# Reading a minibinder's interface with a DUF1048 protein

The target is a DUF1048 domain-containing protein from Lactobacillaceae.

Target sequence: MENFFKKIIGDKKEYKAFKKQAAELPSPYKETFEALEKYMWNFAKGDGFLKVQQEMLEIFQENAEEQVPVKNIIGDDPVKFCDDIMSQYPDDLWLITSQNKLRNQIKTLI

Starting minibinder sequence: SPLARFLGRMALFARRRGVPPAEAEEIYQQARRRVRREAAPEHGDNPVRILFAFREIVRERQAQ

The two are predicted to dock like this:
């Protein structure tokens, strides 16, 4: 797990800049964004989610500047919001990759 | 209703990027078509996917 986690954070300079920008969000946008980020990194296979999280950060920065309520940014269910984003990048999810590998292996035996 | 909530996010982005309302409407329809073409049928109207596609298309057009 430690080596896997290191592999999903490829460019440490880019990741550190991203974390610094996220920490500069005002409350409650900062705490919300960081919780979403932490949830999504549990599923990431490589650094493929960094670009997506950078896009999500930009959304939060723009809407925080306009004082848009968090509920109007992410909707009613934060898990659904994250899962909808992650479902766009199935090749970057270790669980989905493993599930598809199993399906493909069994498909040839039935 | 969930899509209506995200339309405000798209409109905000368009305004900040200087995209006129008529063009933003065109981009929204393009984003919907892109998501419907690329996603499984149950995800074809997914508002988060449409929001991300919308933002991508705006950037694509402005990069030309």
């Amino acid at each position: 797990m430690e080596n896997f986690f290191k592999k999903i954070i490829g460019d440490k300079k880019e990741y550190k800049a991203f974390k610094k920008q996220a920490a500069e969000l005002p409350s409650p946008y900062k705490e919300t964004f960081e919780a979403l980020e932490k949830y999504m990194w549990n599923f990431a296979k490589g650094d493929g989610f960094l670009k997506v999280q950078q896009e999500m950060l930009e959304i939060f920065q723009e809407n925080a500047e306009e004082q848009v309520p968090v509920k109007n940014i992410i909707g009613d269910d934060p898990v659904k919001f994250c899962d909808d984003i992650m479902s766009q990048y199935p090749d970057d999810l270790w669980l989905i990759t493993s599930q598809n590998k199993l399906r493909n292996q069994i498909k040839t035996l039935i | 209703s969930p899509l209506a909530r995200f339309l405000g996010r798209m409109a905000l982005f368009a305004r900040r990027r200087g995209v006129p309302p008529a063009e933003a409407e065109e981009i929204y329809q393009q984003a919907r078509r892109r998501v419907r073409r690329e996603a499984a049928p149950e995800h074809g109207d997914n508002p988060v996917r449409i929001l991300f596609a919308f933002r991508e298309i705006v950037r694509e057009r402005q990069a030309q």

All structures and binding outcomes described here are computed predictions, not measurements.

## The rims of the interface

R5Q replaces Arg5, in the binder's first helix, which lies against the target's Asn72 and Gly75 and forms a salt bridge with Asp76. Might this mutant bind more poorly?

No; predicted binding is similar, and the starting design remains the incumbent, the best design so far. Gln5 only grazes those residues and target Lys71, which suggests that the bridge contributes little.

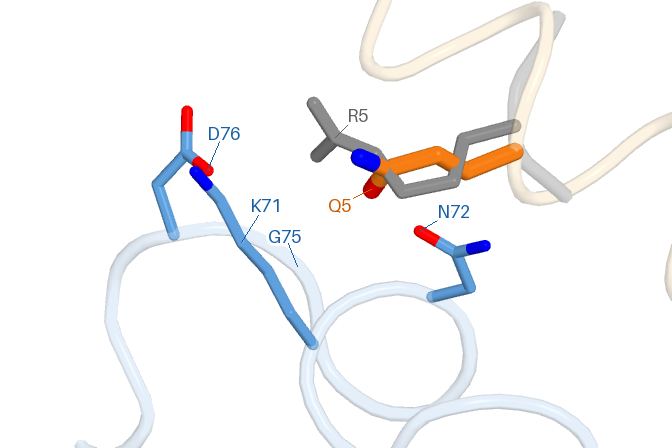
R5Q, with the old side chain in gray, the new one in orange, and target Lys71, Asn72, Gly75 and Asp76 in blue. Dashes in these pictures mark polar contacts in a single prediction; the text follows the consensus of the predictions, so the two can differ.

In the binder's third helix, Arg49 hydrogen-bonds to the side chain and backbone of target Ser87 and rests on Gln88. Does R49Y undermine what the incumbent does well?

No, it builds on it: predicted binding is far better, and R49Y is carried forward. Tyr49 keeps the hydrogen bonds and lies against target Asp84, Ser87 and Gln88, while binder Arg5 gains a bond to the backbone of target Lys71. A rigid ring probably covers this surface better than a flexible chain.

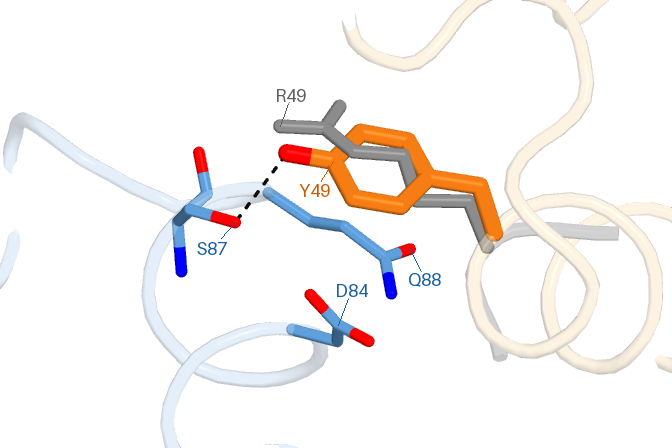
R49Y beside target Asp84, Ser87 and Gln88.

Binder Arg16, in the first helix, touches target Glu62 and forms salt bridges with Glu65 and Glu66. Would you expect R16H to loosen the binder's hold?

Yes, the modelled hold loosens greatly, so Arg16 stays. The prediction cannot place His16 reliably. Histidine is shorter and mostly uncharged, so lost salt bridges may be the cost in this particular design.

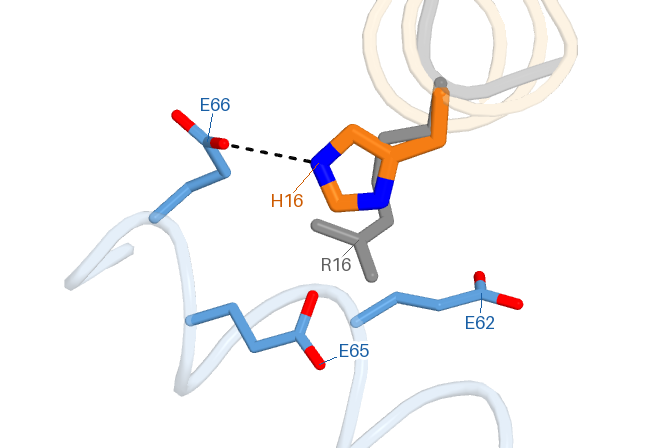
R16H near target Glu62, Glu65 and Glu66.

On the same helix, Arg9 touches target Val68 and hydrogen-bonds to Asn63 and the backbone of Asn72. If your budget covers only mutants that improve binding, does R9Q qualify?

It qualifies; predicted binding goes up, making R9Q/R49Y the incumbent. Gln9 keeps only the bond to Asn63. Binder Arg5 moves its backbone bond from target Lys71 to Ile73 and loses Asp76, and binder Phe6 leaves target Phe81. These changes, mostly losses, do not explain the gain.

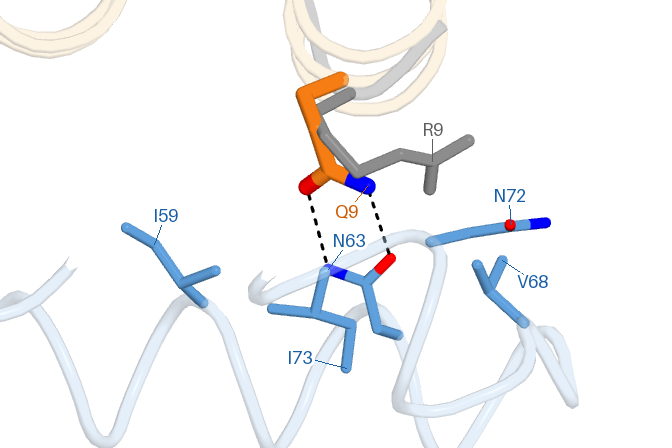
R9Q among target Ile59, Asn63, Val68, Asn72 and Ile73.

## The face of the third helix

The binder's Val48 nestles against target Asp84 and Ile85. Might the V48K mutant be expected to bind more poorly?

Yes, far poorer binding is expected, and Val48 stays. Lys48 reaches target Phe81 and makes a salt bridge with Asp84, but binder Tyr49 loses its bonds and packing with target Ser87. The longer side chain seems to gain its contacts at a valuable neighbor's expense.

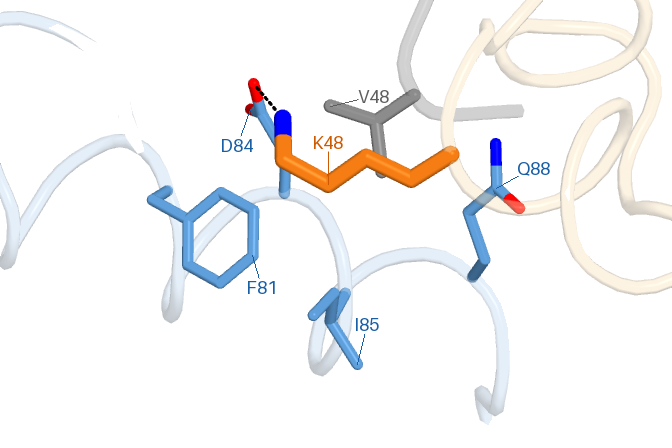
V48K with target Phe81, Asp84, Ile85 and Gln88.

Binder Arg55 lies across target Ile59 and forms salt bridges with Glu55, Glu58 and Glu62. Does R55H undermine that arrangement?

Yes, predicted binding suffers badly, and the incumbent stands. His55 retains only the contact with Ile59, and a new bridge from binder Arg17 to target Glu58 does not compensate. Histidine probably lacks the reach and charge to engage this acidic cluster.

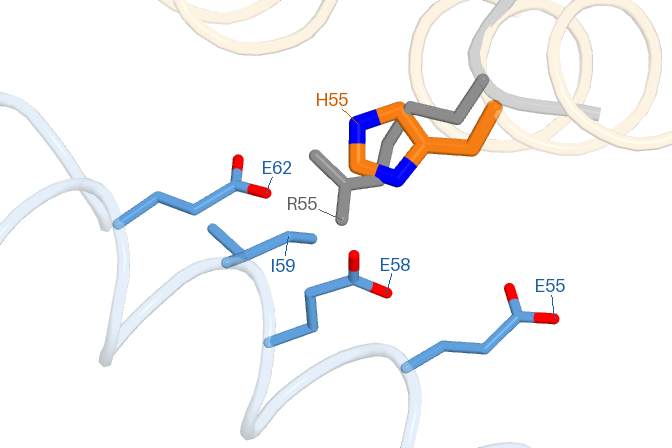
R55H facing target Glu55, Glu58, Ile59 and Glu62.

R55A trims that same arginine, with its links to the target's glutamates and Ile59, to a methyl group. Would you expect a looser hold?

Yes, the computed hold is far looser, and Arg55 is retained. Ala55 has no dependable placement in the model. Together, these replacements suggest that the site needs a long, positive side chain.

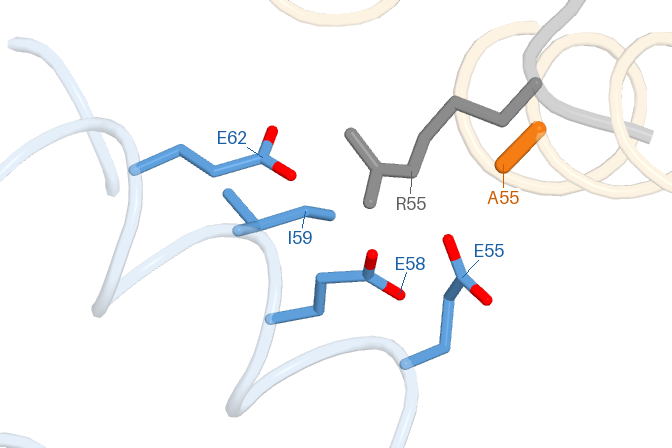
R55A with target Glu55, Glu58, Ile59 and Glu62.

The binder's Phe52 sits among target Glu55, Ile59, Ile85 and Gln88. On a budget reserved for improvements, does F52I qualify?

It doesn't; predicted binding goes down, so Phe52 stays. Ile52 merely brushes target Glu55, Ile59, Gln88 and Tyr89. Although still hydrophobic, it is probably too small to span the target's isoleucines as the ring does.

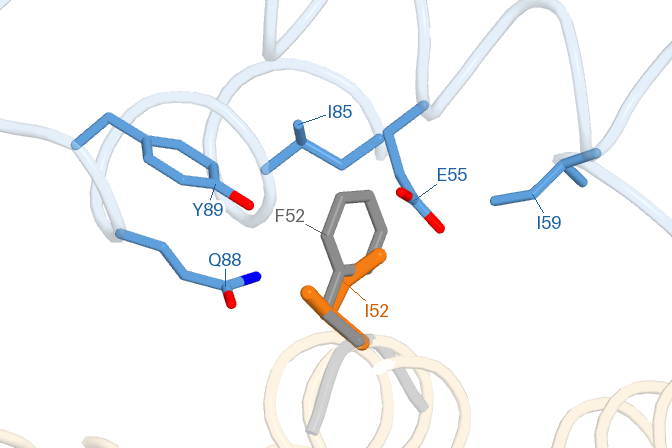
F52I amid target Glu55, Ile59, Ile85, Gln88 and Tyr89.

## Along the target's acidic helix

Leu12, in the binder's first helix, leans on target Glu66. Might L12P bind more poorly?

Yes, poorer binding is expected, and the incumbent is unchanged. Pro12 touches target Glu62 and Glu66, and some packing is gained elsewhere, but binder Arg5 loses target Asn72, Ile73 and Gly75. Proline cannot donate a backbone hydrogen bond, so it may distort the helix.

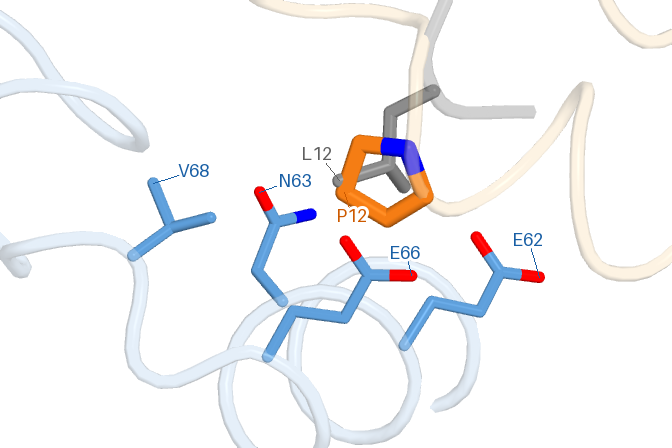
L12P near target Glu62, Asn63, Glu66 and Val68.

Arg59, in the binder's third helix, forms salt bridges with target Glu55 and Glu58. Does R59K undermine what the incumbent achieves here?

No, it improves predicted binding, and R9Q/R49Y/R59K becomes the incumbent. Lys59 makes the same bridges. The positive charge is preserved, but the contacts do not show why lysine fares better.

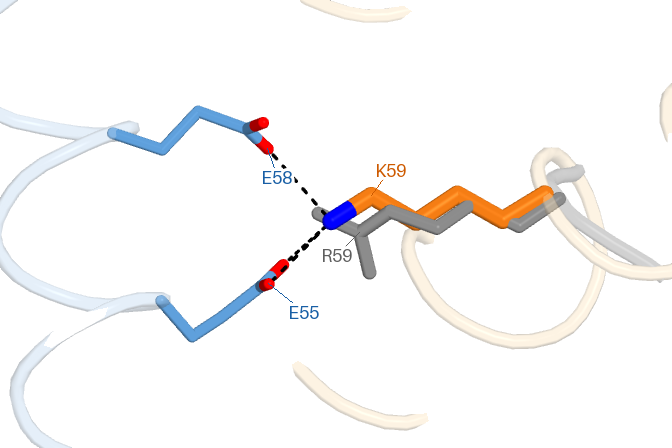
R59K opposite target Glu55 and Glu58.

In this incumbent, binder Leu12 rests against target Asn63 and Glu66. Would you expect L12V to loosen the hold?

Yes, it loosens sharply in the prediction, and Leu12 stays. Val12 hardly reaches either residue. Binder Gln9 trades its bond to target Asn63 for the Asn72 backbone. Binder Arg5 and Tyr49 lose bonds to the target backbone, although Arg5 regains target Asp76 and binder Phe6 regains Phe81. Valine, like proline, is shorter than leucine and less suited to a helix, and either trait could matter.

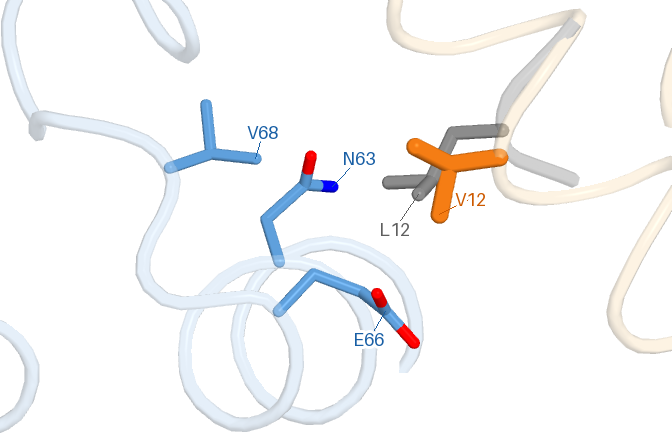
L12V beside target Asn63, Glu66 and Val68.

## The hydrophobic patch and the surrounding charges

V48H puts a polar ring where binder Val48 meets target Asp84 and Ile85. If you can afford only mutants that bind better, does this one qualify?

It doesn't; computed binding falls, and valine is kept. His48 adds a contact with target Phe81, but binder Tyr49 loses its packing and backbone bond with target Ser87, and binder Asn46 shifts its bond to the backbone of target Asp84. As with lysine, a larger polar residue appears to disturb its neighbors.

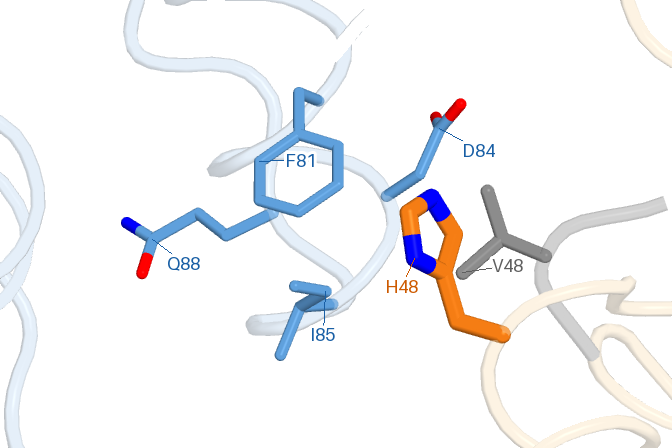
V48H with target Phe81, Asp84, Ile85 and Gln88.

Binder Arg16 now lies along target Glu62 and Glu66, with salt bridges to Glu65 and Glu66. Might R16E be expected to bind more poorly?

Yes, far poorer binding is predicted, and the incumbent stands. The position of Glu16 is uncertain in the model. A negative charge here is likely repelled by the target's glutamates.

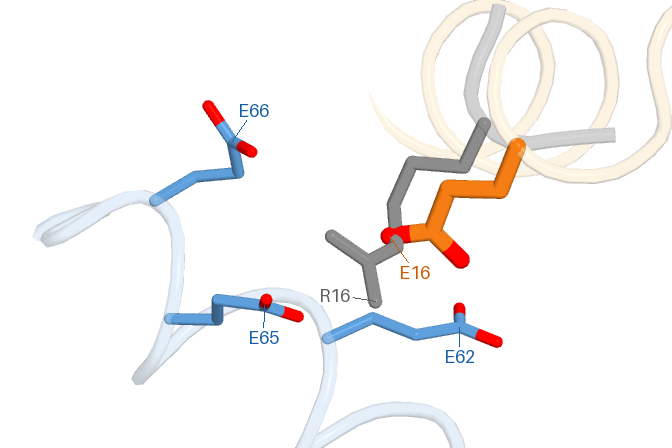
R16E near target Glu62, Glu65 and Glu66.

The binder's Lys59 pairs with target Glu55 and Glu58. Does K59V undermine the incumbent?

Yes, predicted binding weakens, so Lys59 remains. Val59 makes no lasting contact with the target, presumably because it lacks the length and charge that lysine and arginine share.

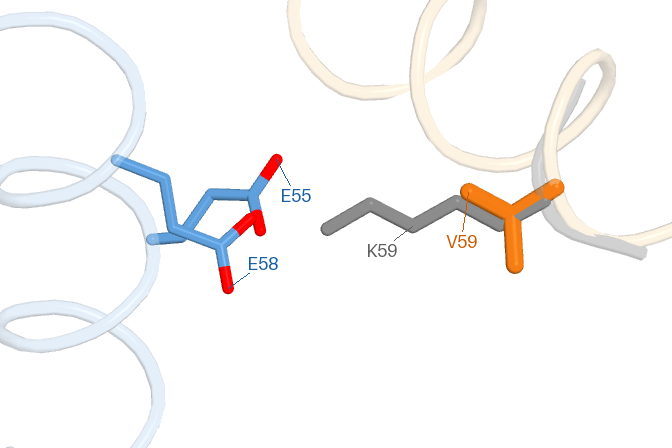
K59V opposite target Glu55 and Glu58.

R16H is now applied to the R9Q/R49Y/R59K incumbent, where Arg16 still engages target Glu62, Glu65 and Glu66. Would you expect it to loosen the hold?

No, the modelled hold is about the same, and the incumbent is kept. His16 touches target Glu62 without salt bridges, and binder Leu12 also gains contact with Glu62. The earlier R16H mutant lacked R9Q and R59K, so the surrounding sequence may matter, though neither replacement can be singled out and the contacts leave the difference largely unexplained.

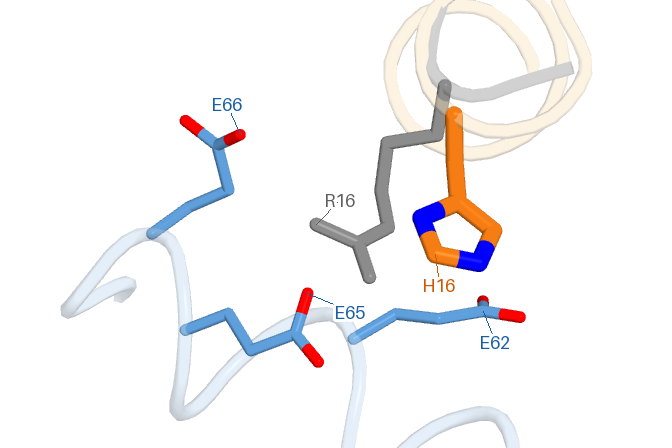
R16H beside target Glu62, Glu65 and Glu66.

Asn46, in the loop before the binder's third helix, hydrogen-bonds to target Asp84. Does N46Q earn a place in a budget meant only for improvements?

It doesn't; predicted binding drops, and Asn46 stays. Gln46 only skims target Lys80 and Asp84. Binder Phe52 loses target Gln88, while binder Arg5 and Phe6 pick up target Ile74 and Phe81, respectively. The extra methylene probably carries the amide out of bonding position.

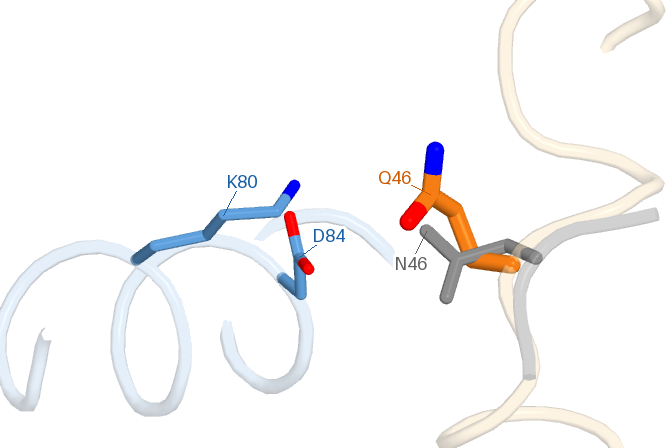
N46Q next to target Lys80 and Asp84.

## The whole interface

The best design in the series is R9Q/R49Y/R59K. It is predicted to bind far better than the start, with a confidently modelled interface.

Final sequence: SPLARFLGQMALFARRRGVPPAEAEEIYQQARRRVRREAAPEHGDNPVYILFAFREIVKERQAQ

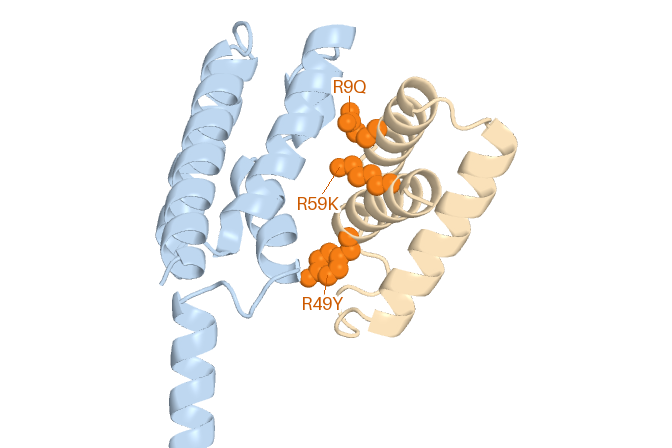
The final complex, with the target in pale blue, the binder in pale orange, and the side chains changed by R9Q/R49Y/R59K as orange spheres.

The predictions favor a binder that pairs a closely fitted hydrophobic center with long, positive side chains facing the target's glutamates. At the center, they prefer a small nonpolar Val48, an aromatic Phe52 across target Ile59 and Ile85, and Tyr49 to cover and hydrogen-bond with target Ser87 and Gln88. Along the acidic helix, they favor binder Arg55, Lys59 and Arg16, although histidine is tolerated at position 16 in the final background. Binder Leu12 supplies packing, and the amides of Gln9 and Asn46 bond to target Asn63 and Asp84, respectively. Binder position 5 accepts arginine or glutamine.

The predictions argue against a negative charge at binder position 16, losing length and charge at 55 or 59, larger polar residues at 48, a smaller side chain at 52, proline or valine at 12, and a longer amide at 46.